# Side-chain changes in a nanobody directed at an ArsC family regulator

Target, a bacterial ArsC family transcriptional regulator: MSKVQILSYSGCSTCKKALKWLGERGVDVAVRPIVDEPPTAEELARWIPASGLPVRRWLNTSGQSYRALGKARVDAASDAEVARWLTEDGKLVKRPVLVKGSRVLVGFREDDYAALFG

Starting binder, a 118-residue nanobody (VHH): QVQLQESGGGLVQPGGSLRLSCAASGSISSIYAMGWYRQVPGKERELVATIFSDGTTNFADSARGRFTISRGNAKNTVYLQMNNLKPEDTAVYYCWSVTVEDLFAYTWGQGTQVTVSS

A model of the two together, with the target as the first chain:
């Protein structure tokens, strides 16, 4: 069986919704604390393309780490620089991140989860 | 350094098929992933498909089920087979690669035009 993991933050209401949805379906999921264990470079190299999203859609724009960088600095950065920031500071990563085999979902959209697990 | 050359674009009627090719040269033994993005003028590039060095693949939702990605026998050429083409698939298609030395330093080809029009 493919392992399913979810990168989550304990204070994140969206993460709680995703975990509840998974629990109701009996999905066995490994919870990974995104701040303590951010994505590695090798993981992001696979996960960003697998998500179908540009790397900038992976940014958590409502957190303190994003505010410390500032919109101007983020807008000026290359995609590669943004990806490296995500490996260095898990608070910058939009959560939750669900990984199942070669499929990656960023954030929680019930339709996307239903399509993946249904 | 890796260099990429696309070919196979052209004009095709709706419902038709095209096969794009991307030939890699240079330091190709370290290629980690190759794939395809597309761009409509004035818009951001969007993912189409990726193939990793271990053979796993990934597709954008717009391409899933209609497109396939494969690697040639020599492993330095990647093909995108595009079936059931729609006017919405009209774009410049770019081959893309990344090596193990810098997982976020993307190399891009020059692009090949695909036009789907009656």
């Amino acid at each position: 069986m493919s392992k399913v993991q979810i990168l989550s933050y304990s204070g994140c209401s969206t993460c709680k919704k995703a975990l509840k949805w998974l629990g109701e379906r009996g999905v066995d999921v490994a919870v990974r604390p995104i701040v303590d264990e951010p994505p590695t470079a090798e993981e992001l190299a696979r996960w960003i393309p697998a998500s179908g999203l540009p790397v900038r859609r992976w940014l958590n724009t409502s957190g303190q780490s994003y505010r410390a960088l500032g919109k101007a600095r983020v807008d000026a950065a290359s995609d590669a620089e943004v990806a490296r920031w995500l490996t260095e500071d898990g608070k910058l990563v939009k959560r939750p991140v669900l990984v199942k085999g070669s499929r990656v979902l960023v954030g929680f959209r019930e339709d996307d989860y239903a399509a993946l697990f249904g | 350094q890796v260099q990429l050359q696309e070919s196979g674009g052209g004009l095709v009627q709706p419902g038709g098929s095209l096969r794009l090719s991307c030939a890699a040269s240079g330091s190709i033994s370290s290629i980690y992933a190759m794939g395809w993005y597309r761009q409509v003028p004035g818009k951001e590039r969007e993912l189409v498909a990726t193939i990793f060095s271990d053979g796993t693949t990934n597709f954008a939702d717009s391409a899933r089920g209609r497109f396939t990605i494969s690697r040639g026998n020599a492993k330095n050429t990647v093909y995108l087979q595009m079936n059931n083409l729609k006017p919405e698939d009209t774009a410049v298609y770019y081959c893309w690669s990344v090596t193990v030395e810098d997982l976020f330093a993307y190399t891009w080809g020059q692009g090949t035009q695909v036009t789907v029009s009656s």

The site was mainly helical. Target residues A41, L44, A45, P49, A50, A80 and A83 offered nonpolar surface, alongside the charged E42, R46, R84 and R103. The nanobody met this site with its three binding loops, CDR1, CDR2 and CDR3, and with part of its framework.

Residues are numbered sequentially along each chain, not by an antibody scheme. All structures and binding effects described here were computed, and none was measured experimentally. Each trial modified the working design, meaning the best design up to that point.

## 1. Position 103

Changing L to Y at position 103 in CDR3 gave a variant predicted to bind the target about as well as the starting design. Both side chains rested against target A41, E42 and A45. Nearby, binder Y32 gained contact with target E42, while binder F104 lost contact with target A45. The larger ring apparently fitted without net benefit, and the change was not kept.

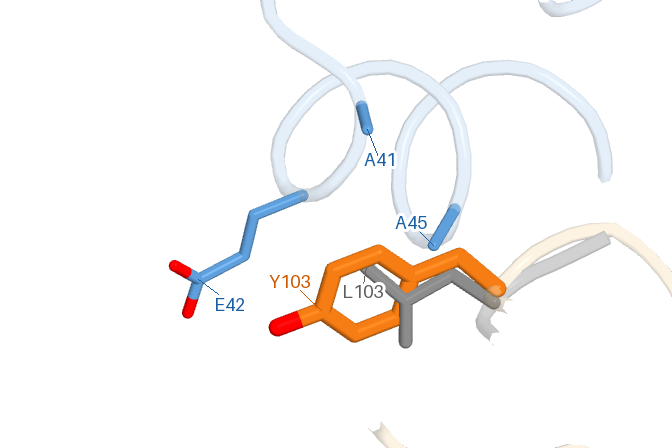
L to Y at binder position 103, with the old side chain in gray, the new one in orange, and target A41, E42 and A45 in blue. Throughout, dashed lines are the polar contacts of just the one model drawn; only those that persist from model to model count as bonds in the text.

## 2. Positions 50, 52, 58 and 104

This trial combined T to S at position 50, F to Y at 52, N to H at 58 and F to Y at 104. The variant was predicted to be a far weaker binder than the working design. Beforehand, binder T50 had grazed target P49, F52 had met R46, N58 had met A50, and F104 had covered the patch around target L44. The variant could not be placed reliably, so contacts did not reveal which change mattered.

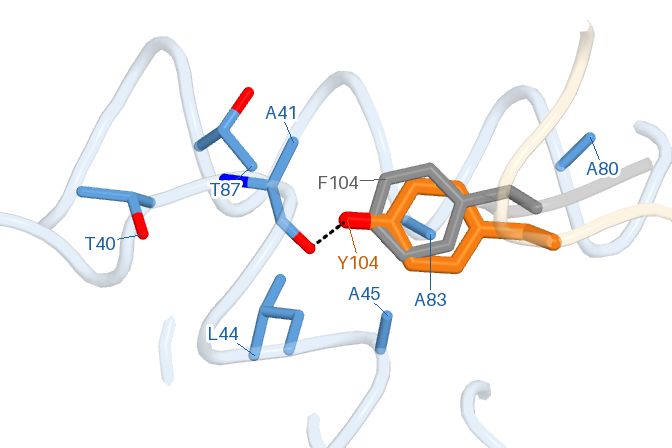
F to Y at binder position 104, with target residues including A41, L44, A80 and A83.

## 3. Position 32

With Y to G at position 32 in CDR1, predicted affinity declined sharply. The tyrosine had lain against target A45 and hydrogen-bonded to target R46. No dependable complex emerged for the variant. Glycine has no side chain and makes a loop more flexible, and either effect could have contributed.

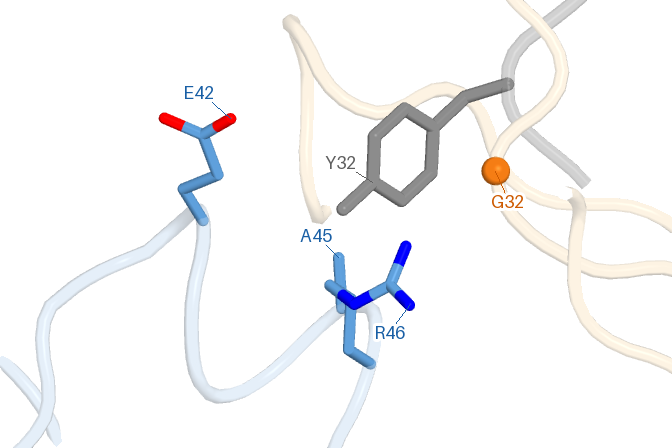
Y to G at binder position 32, beside target E42, A45 and R46.

## 4. Position 32

The variant with Y to I at position 32 was predicted to bind much worse. Its placement on the target was uncertain. Isoleucine is nonpolar but short and branched, so hydrophobicity alone seemed unable to replace the tyrosine's contacts with target A45 and R46.

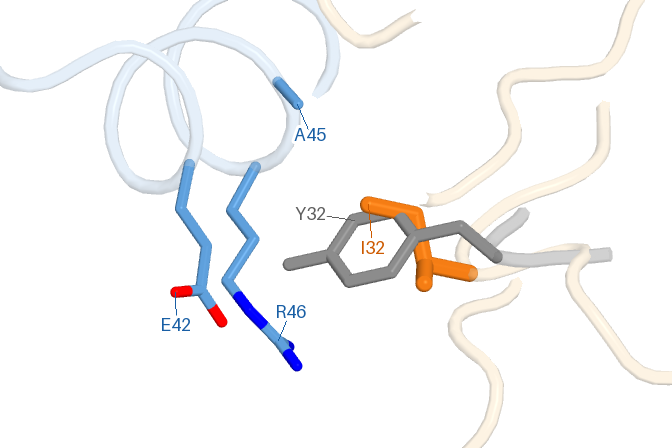
Y to I at binder position 32, beside target E42, A45 and R46.

## 5. Positions 32, 54, 58 and 103

The changes were Y to L at position 32, D to E at 54, N to Y at 58 and L to S at 103. The result was a weaker predicted binder than the working design. The original residues had contacted target A41, E42, A45, R46 and A50, with binder D54 forming a salt bridge to R46. Glutamate kept that charge on a longer side chain, but without a trustworthy structure the bridge's fate and the cause of the decline remained unknown.

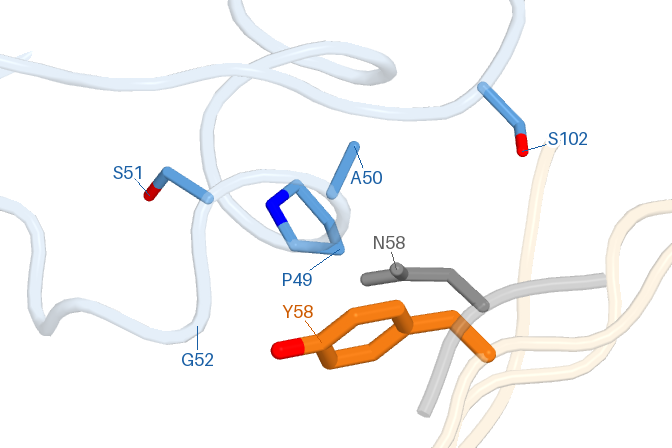
N to Y at binder position 58, with target residues including P49, A50 and S102.

## 6. Positions 32, 52, 54 and 104

For the combination of Y to S at position 32, F to Y at 52, D to S at 54 and F to Y at 104, computed affinity fell steeply. The serines removed a ring and a negative charge that had both engaged target R46, while the tyrosines added hydroxyls to two packing residues. Poorer engagement of R46 was a plausible cause, although no binding mode was established.

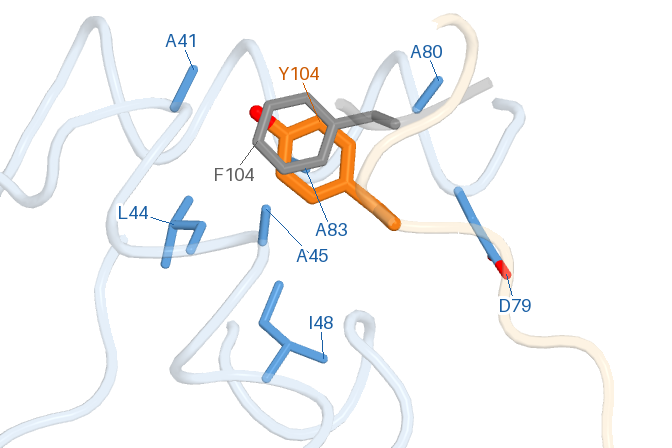
F to Y at binder position 104, with target residues including L44, A45, A80 and A83.

## 7. Position 102

After a change of D to G at position 102 in CDR3, the nanobody was predicted to bind far worse. The aspartate had formed a salt bridge with target R84, which glycine cannot make, and the variant had no well-defined position on the target. This suggested that the charge pair was important, though a looser loop may also have played a part.

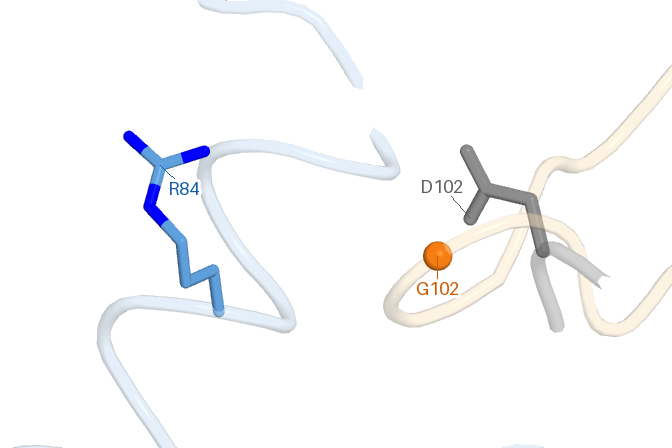
D to G at binder position 102, with target R84.

## 8. Positions 56, 58, 100 and 104

This trial introduced T to G at position 56, N to H at 58, V to L at 100 and F to L at 104. The variant was modelled as a much weaker binder than the working design. Binder T56 had only brushed target R46, N58 had touched target A50, and V100 had no consistent partner. Binder F104 had reached target A41, L44, A45, A80 and A83, so the loss of its ring was a candidate explanation. However, that change was not isolated, and the new geometry was uncertain.

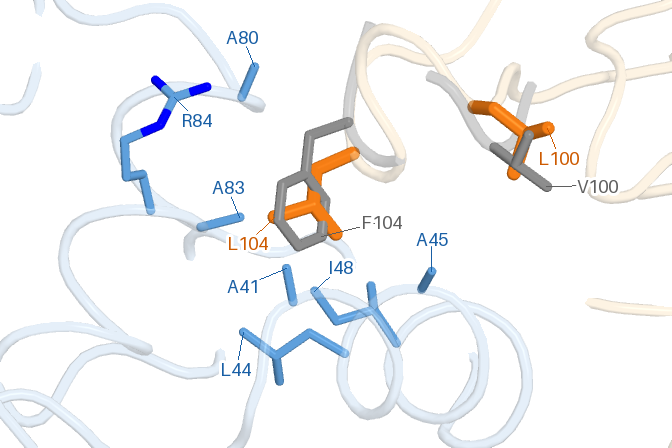
F to L at binder position 104 and V to L at 100, with target residues including A41, L44, A83 and R84.

## 9. Positions 54, 58, 102 and 104

With D to P at position 54, N to D at 58, D to T at 102 and F to L at 104, predicted affinity dropped greatly. The changes removed the acidic partners of target R46 and R84, along with the ring of binder F104. The new aspartate at 58 evidently did not compensate, and no reliable arrangement of the two proteins was found.

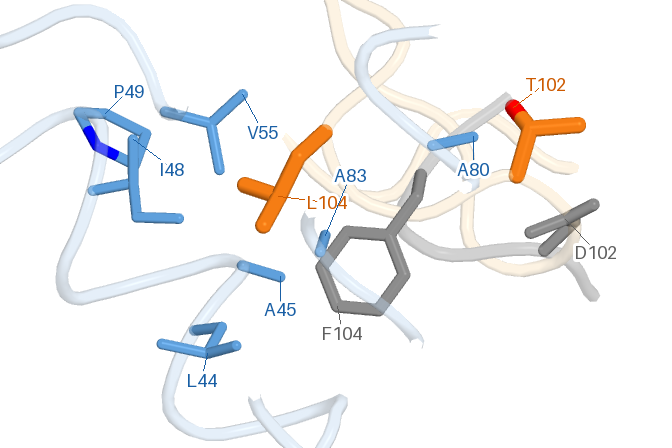
F to L at binder position 104 and D to T at 102, with target residues including L44, A45, A80 and A83.

## 10. Positions 32, 52, 57 and 103

A variant carrying Y to R at position 32, F to R at 52, T to R at 57 and L to F at 103 was predicted to bind much worse. Binder Y32 and F52 had both contacted target R46, T57 had skimmed target S102, and L103 had rested on target A41, E42 and A45. Arginines near R46 might have repelled it, but the variant's placement was too uncertain to confirm this. The starting sequence remained the working design.

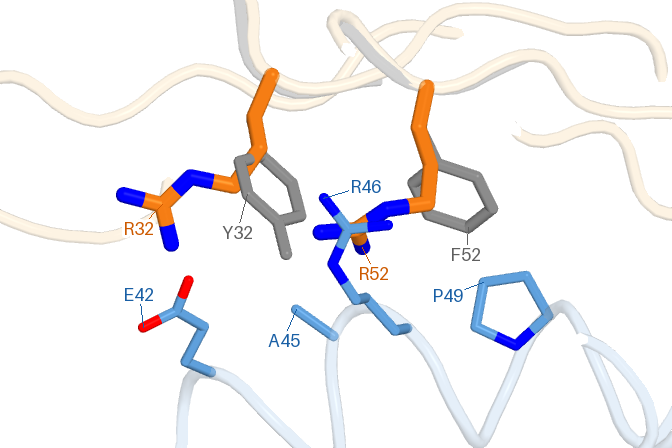
F to R at binder position 52 and Y to R at 32, overlaid on the earlier design's pose with target E42, A45, R46 and P49.

## 11. Position 32

Changing Y to F at position 32 produced a stronger predicted binder than the working design. Removing the hydroxyl ended the hydrogen bond to target R46, but the ring now packed against target E42, A45 and R46. Together with the glycine and isoleucine results, this suggested that aromatic packing mattered more here than the hydrogen bond. F32 was carried forward.

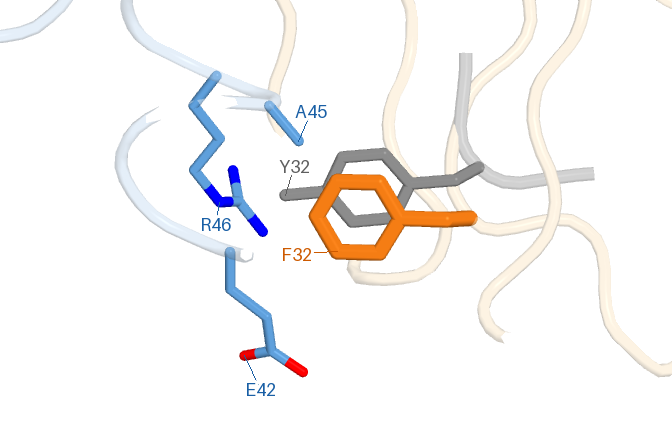
Y to F at binder position 32, beside target E42, A45 and R46.

## 12. Position 58

With N to L at position 58 in CDR2, predicted affinity improved. In the working design, the asparagine had touched target A50 and S102, whereas leucine lay against target P49 and A50. A nonpolar side chain probably suited this proline and alanine surface better than an amide, which must give up water when buried. L58 joined F32 in the working design.

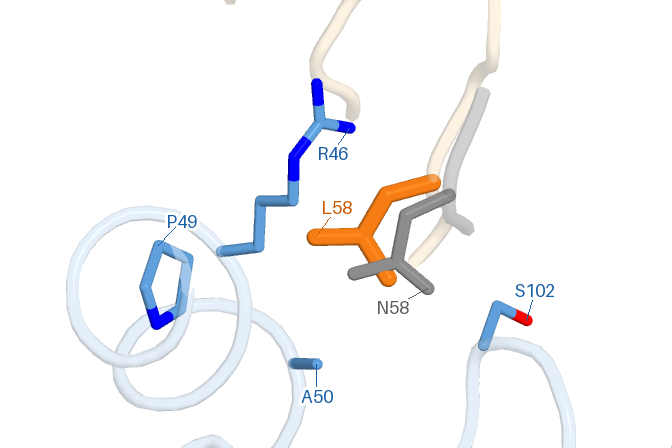
N to L at binder position 58, with target R46, P49, A50 and S102.

## 13. Positions 30, 32, 102 and 103

The changes were S to D at position 30, F to Y at 32, D to G at 102 and L to P at 103. The variant was predicted to bind far worse. Binder position 30 had no stable contact before or after, and Y32 regained its hydrogen bond to target R46. Binder G102 lost the bridge to target R84, and P103 lost the packing against target A41, E42 and A45.

The nanobody also shifted, separating its F104 from target A80. Target R103 lost both a salt bridge with framework D61 and its proximity to the like-charged framework R64. Disruption of CDR3 was a likely cause of the decline, consistent with trial 7.

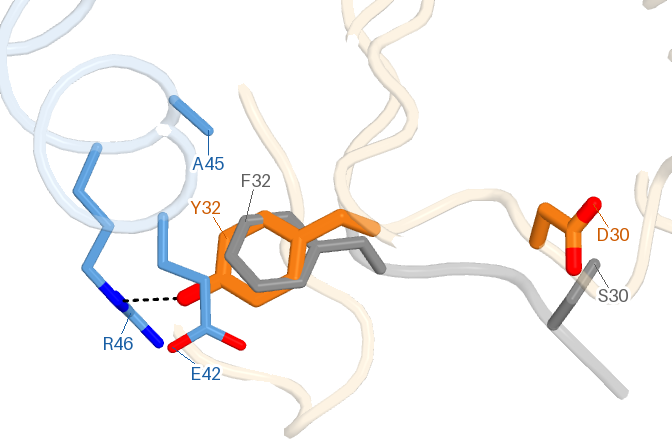
F to Y at binder position 32 and S to D at 30, with target E42, A45 and R46.

## 14. Position 54

Changing D to A at position 54 in CDR2 gave a far weaker predicted binder than the working design. Alanine removed the carboxylate that had paired with target R46, and no convincing complex was obtained. The neighboring rings of binder F32 and F52 appeared insufficient without that salt bridge.

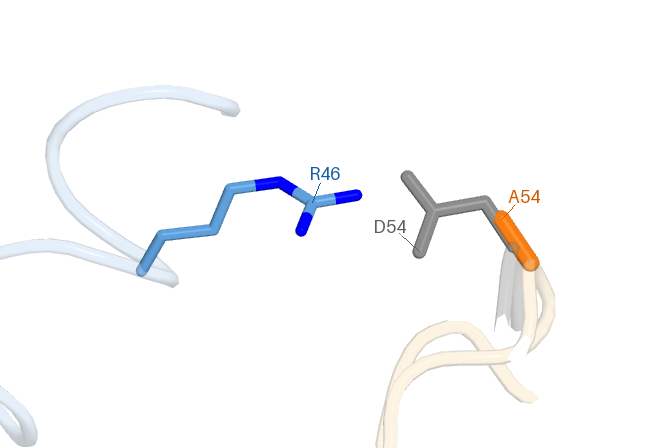
D to A at binder position 54, overlaid on the earlier design's pose with target R46.

## 15. Position 54

For D to F at position 54, computed affinity declined sharply. An aromatic ring can stack against arginine, but this variant had no dependable placement in which to show such a contact with target R46. Since both small and large nonpolar replacements fared badly, the negative charge was probably what this position needed.

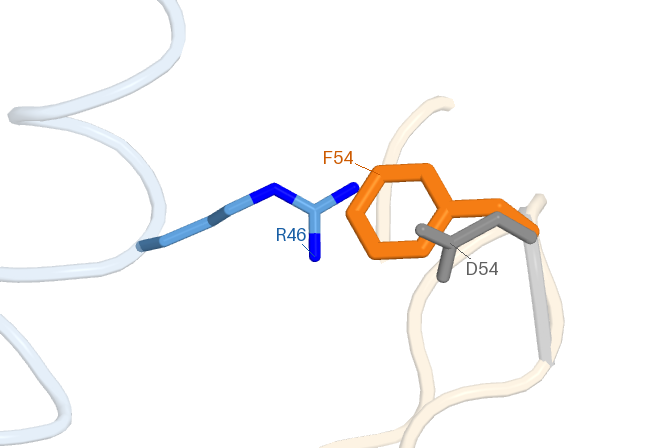
D to F at binder position 54, overlaid on the earlier design's pose with target R46.

## 16. Position 104

The variant with F to Y at position 104 in CDR3 was predicted to bind worse. In the working design, the phenylalanine contacted target A41, L44, A45, A80, A83, R84 and T87. Tyrosine lost L44, A45 and T87 while keeping the rest. Its hydroxyl may have been too polar or too bulky for the ring to settle into this largely nonpolar patch, and F104 was retained.

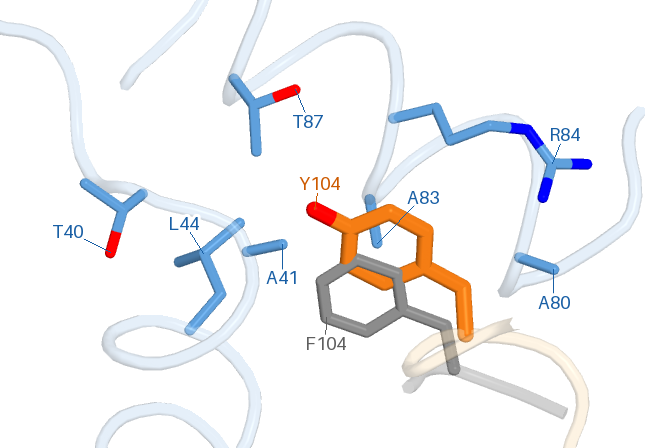
F to Y at binder position 104, with target residues including A41, L44, A80, A83, R84 and T87.

## 17. Positions 32, 52, 58 and 103

This trial combined F to W at position 32, F to Y at 52, L to F at 58 and L to I at 103. The variant was predicted to be a stronger binder than the working design. Binder W32 kept contact with target E42 and A45 but not R46, which binder Y52 still touched. Binder F58 met target A50 and S102 instead of P49 and A50, and I103 preserved the packing against target A41, E42 and A45.

Each position stayed aromatic or nonpolar, and the larger rings may have filled the interface better. The contacts did not clearly explain the gain, however, and no single change could be credited. All four were carried forward.

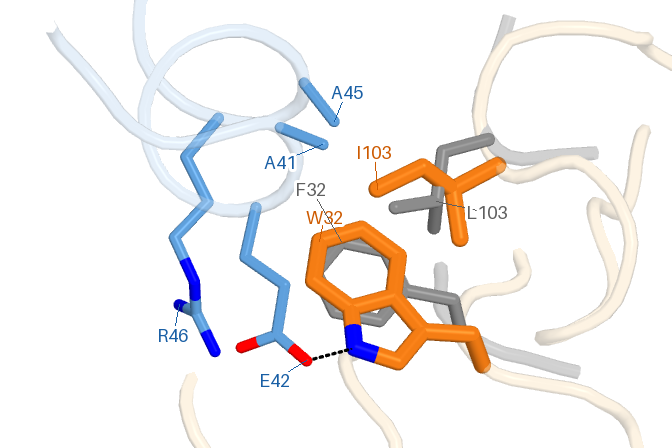
L to I at binder position 103 and F to W at 32, with target A41, E42, A45 and R46.

## 18. Positions 32, 52, 102 and 103

With W to Y at position 32, Y to F at 52, D to G at 102 and I to L at 103, predicted affinity fell steeply. Three changes restored starting residues at positions facing target A41, E42, A45 and R46, while glycine removed the bridge to target R84. The variant's contacts could not be assigned, but trial 7 pointed to the loss of binder D102 as a likely contributor. The changes were discarded.

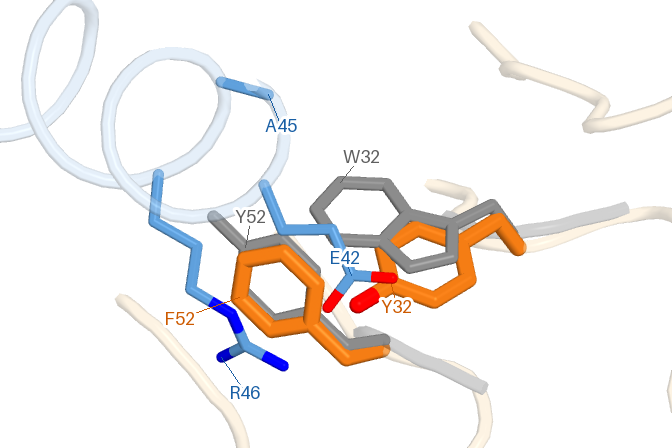
W to Y at binder position 32 and Y to F at 52, overlaid on the earlier design's pose with target E42, A45 and R46.

## Final design and target preferences

The best design overall came from trial 17: QVQLQESGGGLVQPGGSLRLSCAASGSISSIWAMGWYRQVPGKERELVATIYSDGTTFFADSARGRFTISRGNAKNTVYLQMNNLKPEDTAVYYCWSVTVEDIFAYTWGQGTQVTVSS

It differed from the start by Y to W at position 32, F to Y at 52, N to F at 58 and L to I at 103. Its predicted binding was far better than that of the starting design, and its interface was modelled with moderate confidence.

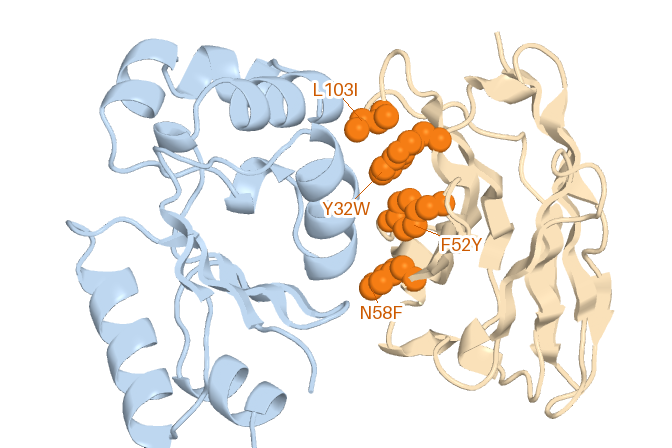
The whole final complex, with the target in pale blue, the binder in pale orange and the side chains that differ from the start as orange spheres.

The predictions favored a binder that paired the target's arginines with acidic residues and covered the nonpolar surface around them. Binder D54 and D102 bridged to target R46 and R84, and replacing either alone was very costly. The final model also showed binder T56 hydrogen-bonding to target R46 and binder D61 pairing with target R103, although neither was tested alone.

For packing, the predictions favored F at binder position 104, against target L44 and the nearby alanines, and an aromatic F or W at 32, against target E42 and A45. A nonpolar L or F suited position 58 beside target A50. Position 52 accommodated F or Y against target R46, and position 103 accepted L, I or Y. Support for W32, Y52, F58 and I103 came only from their combination.

The predictions argued against removing the negative charge at binder position 54 or 102, replacing the ring at 32 with glycine or an aliphatic side chain, and adding a hydroxyl at 104. On weaker evidence from combined changes, they also disfavored proline at binder position 103 and added positive charge near target R46.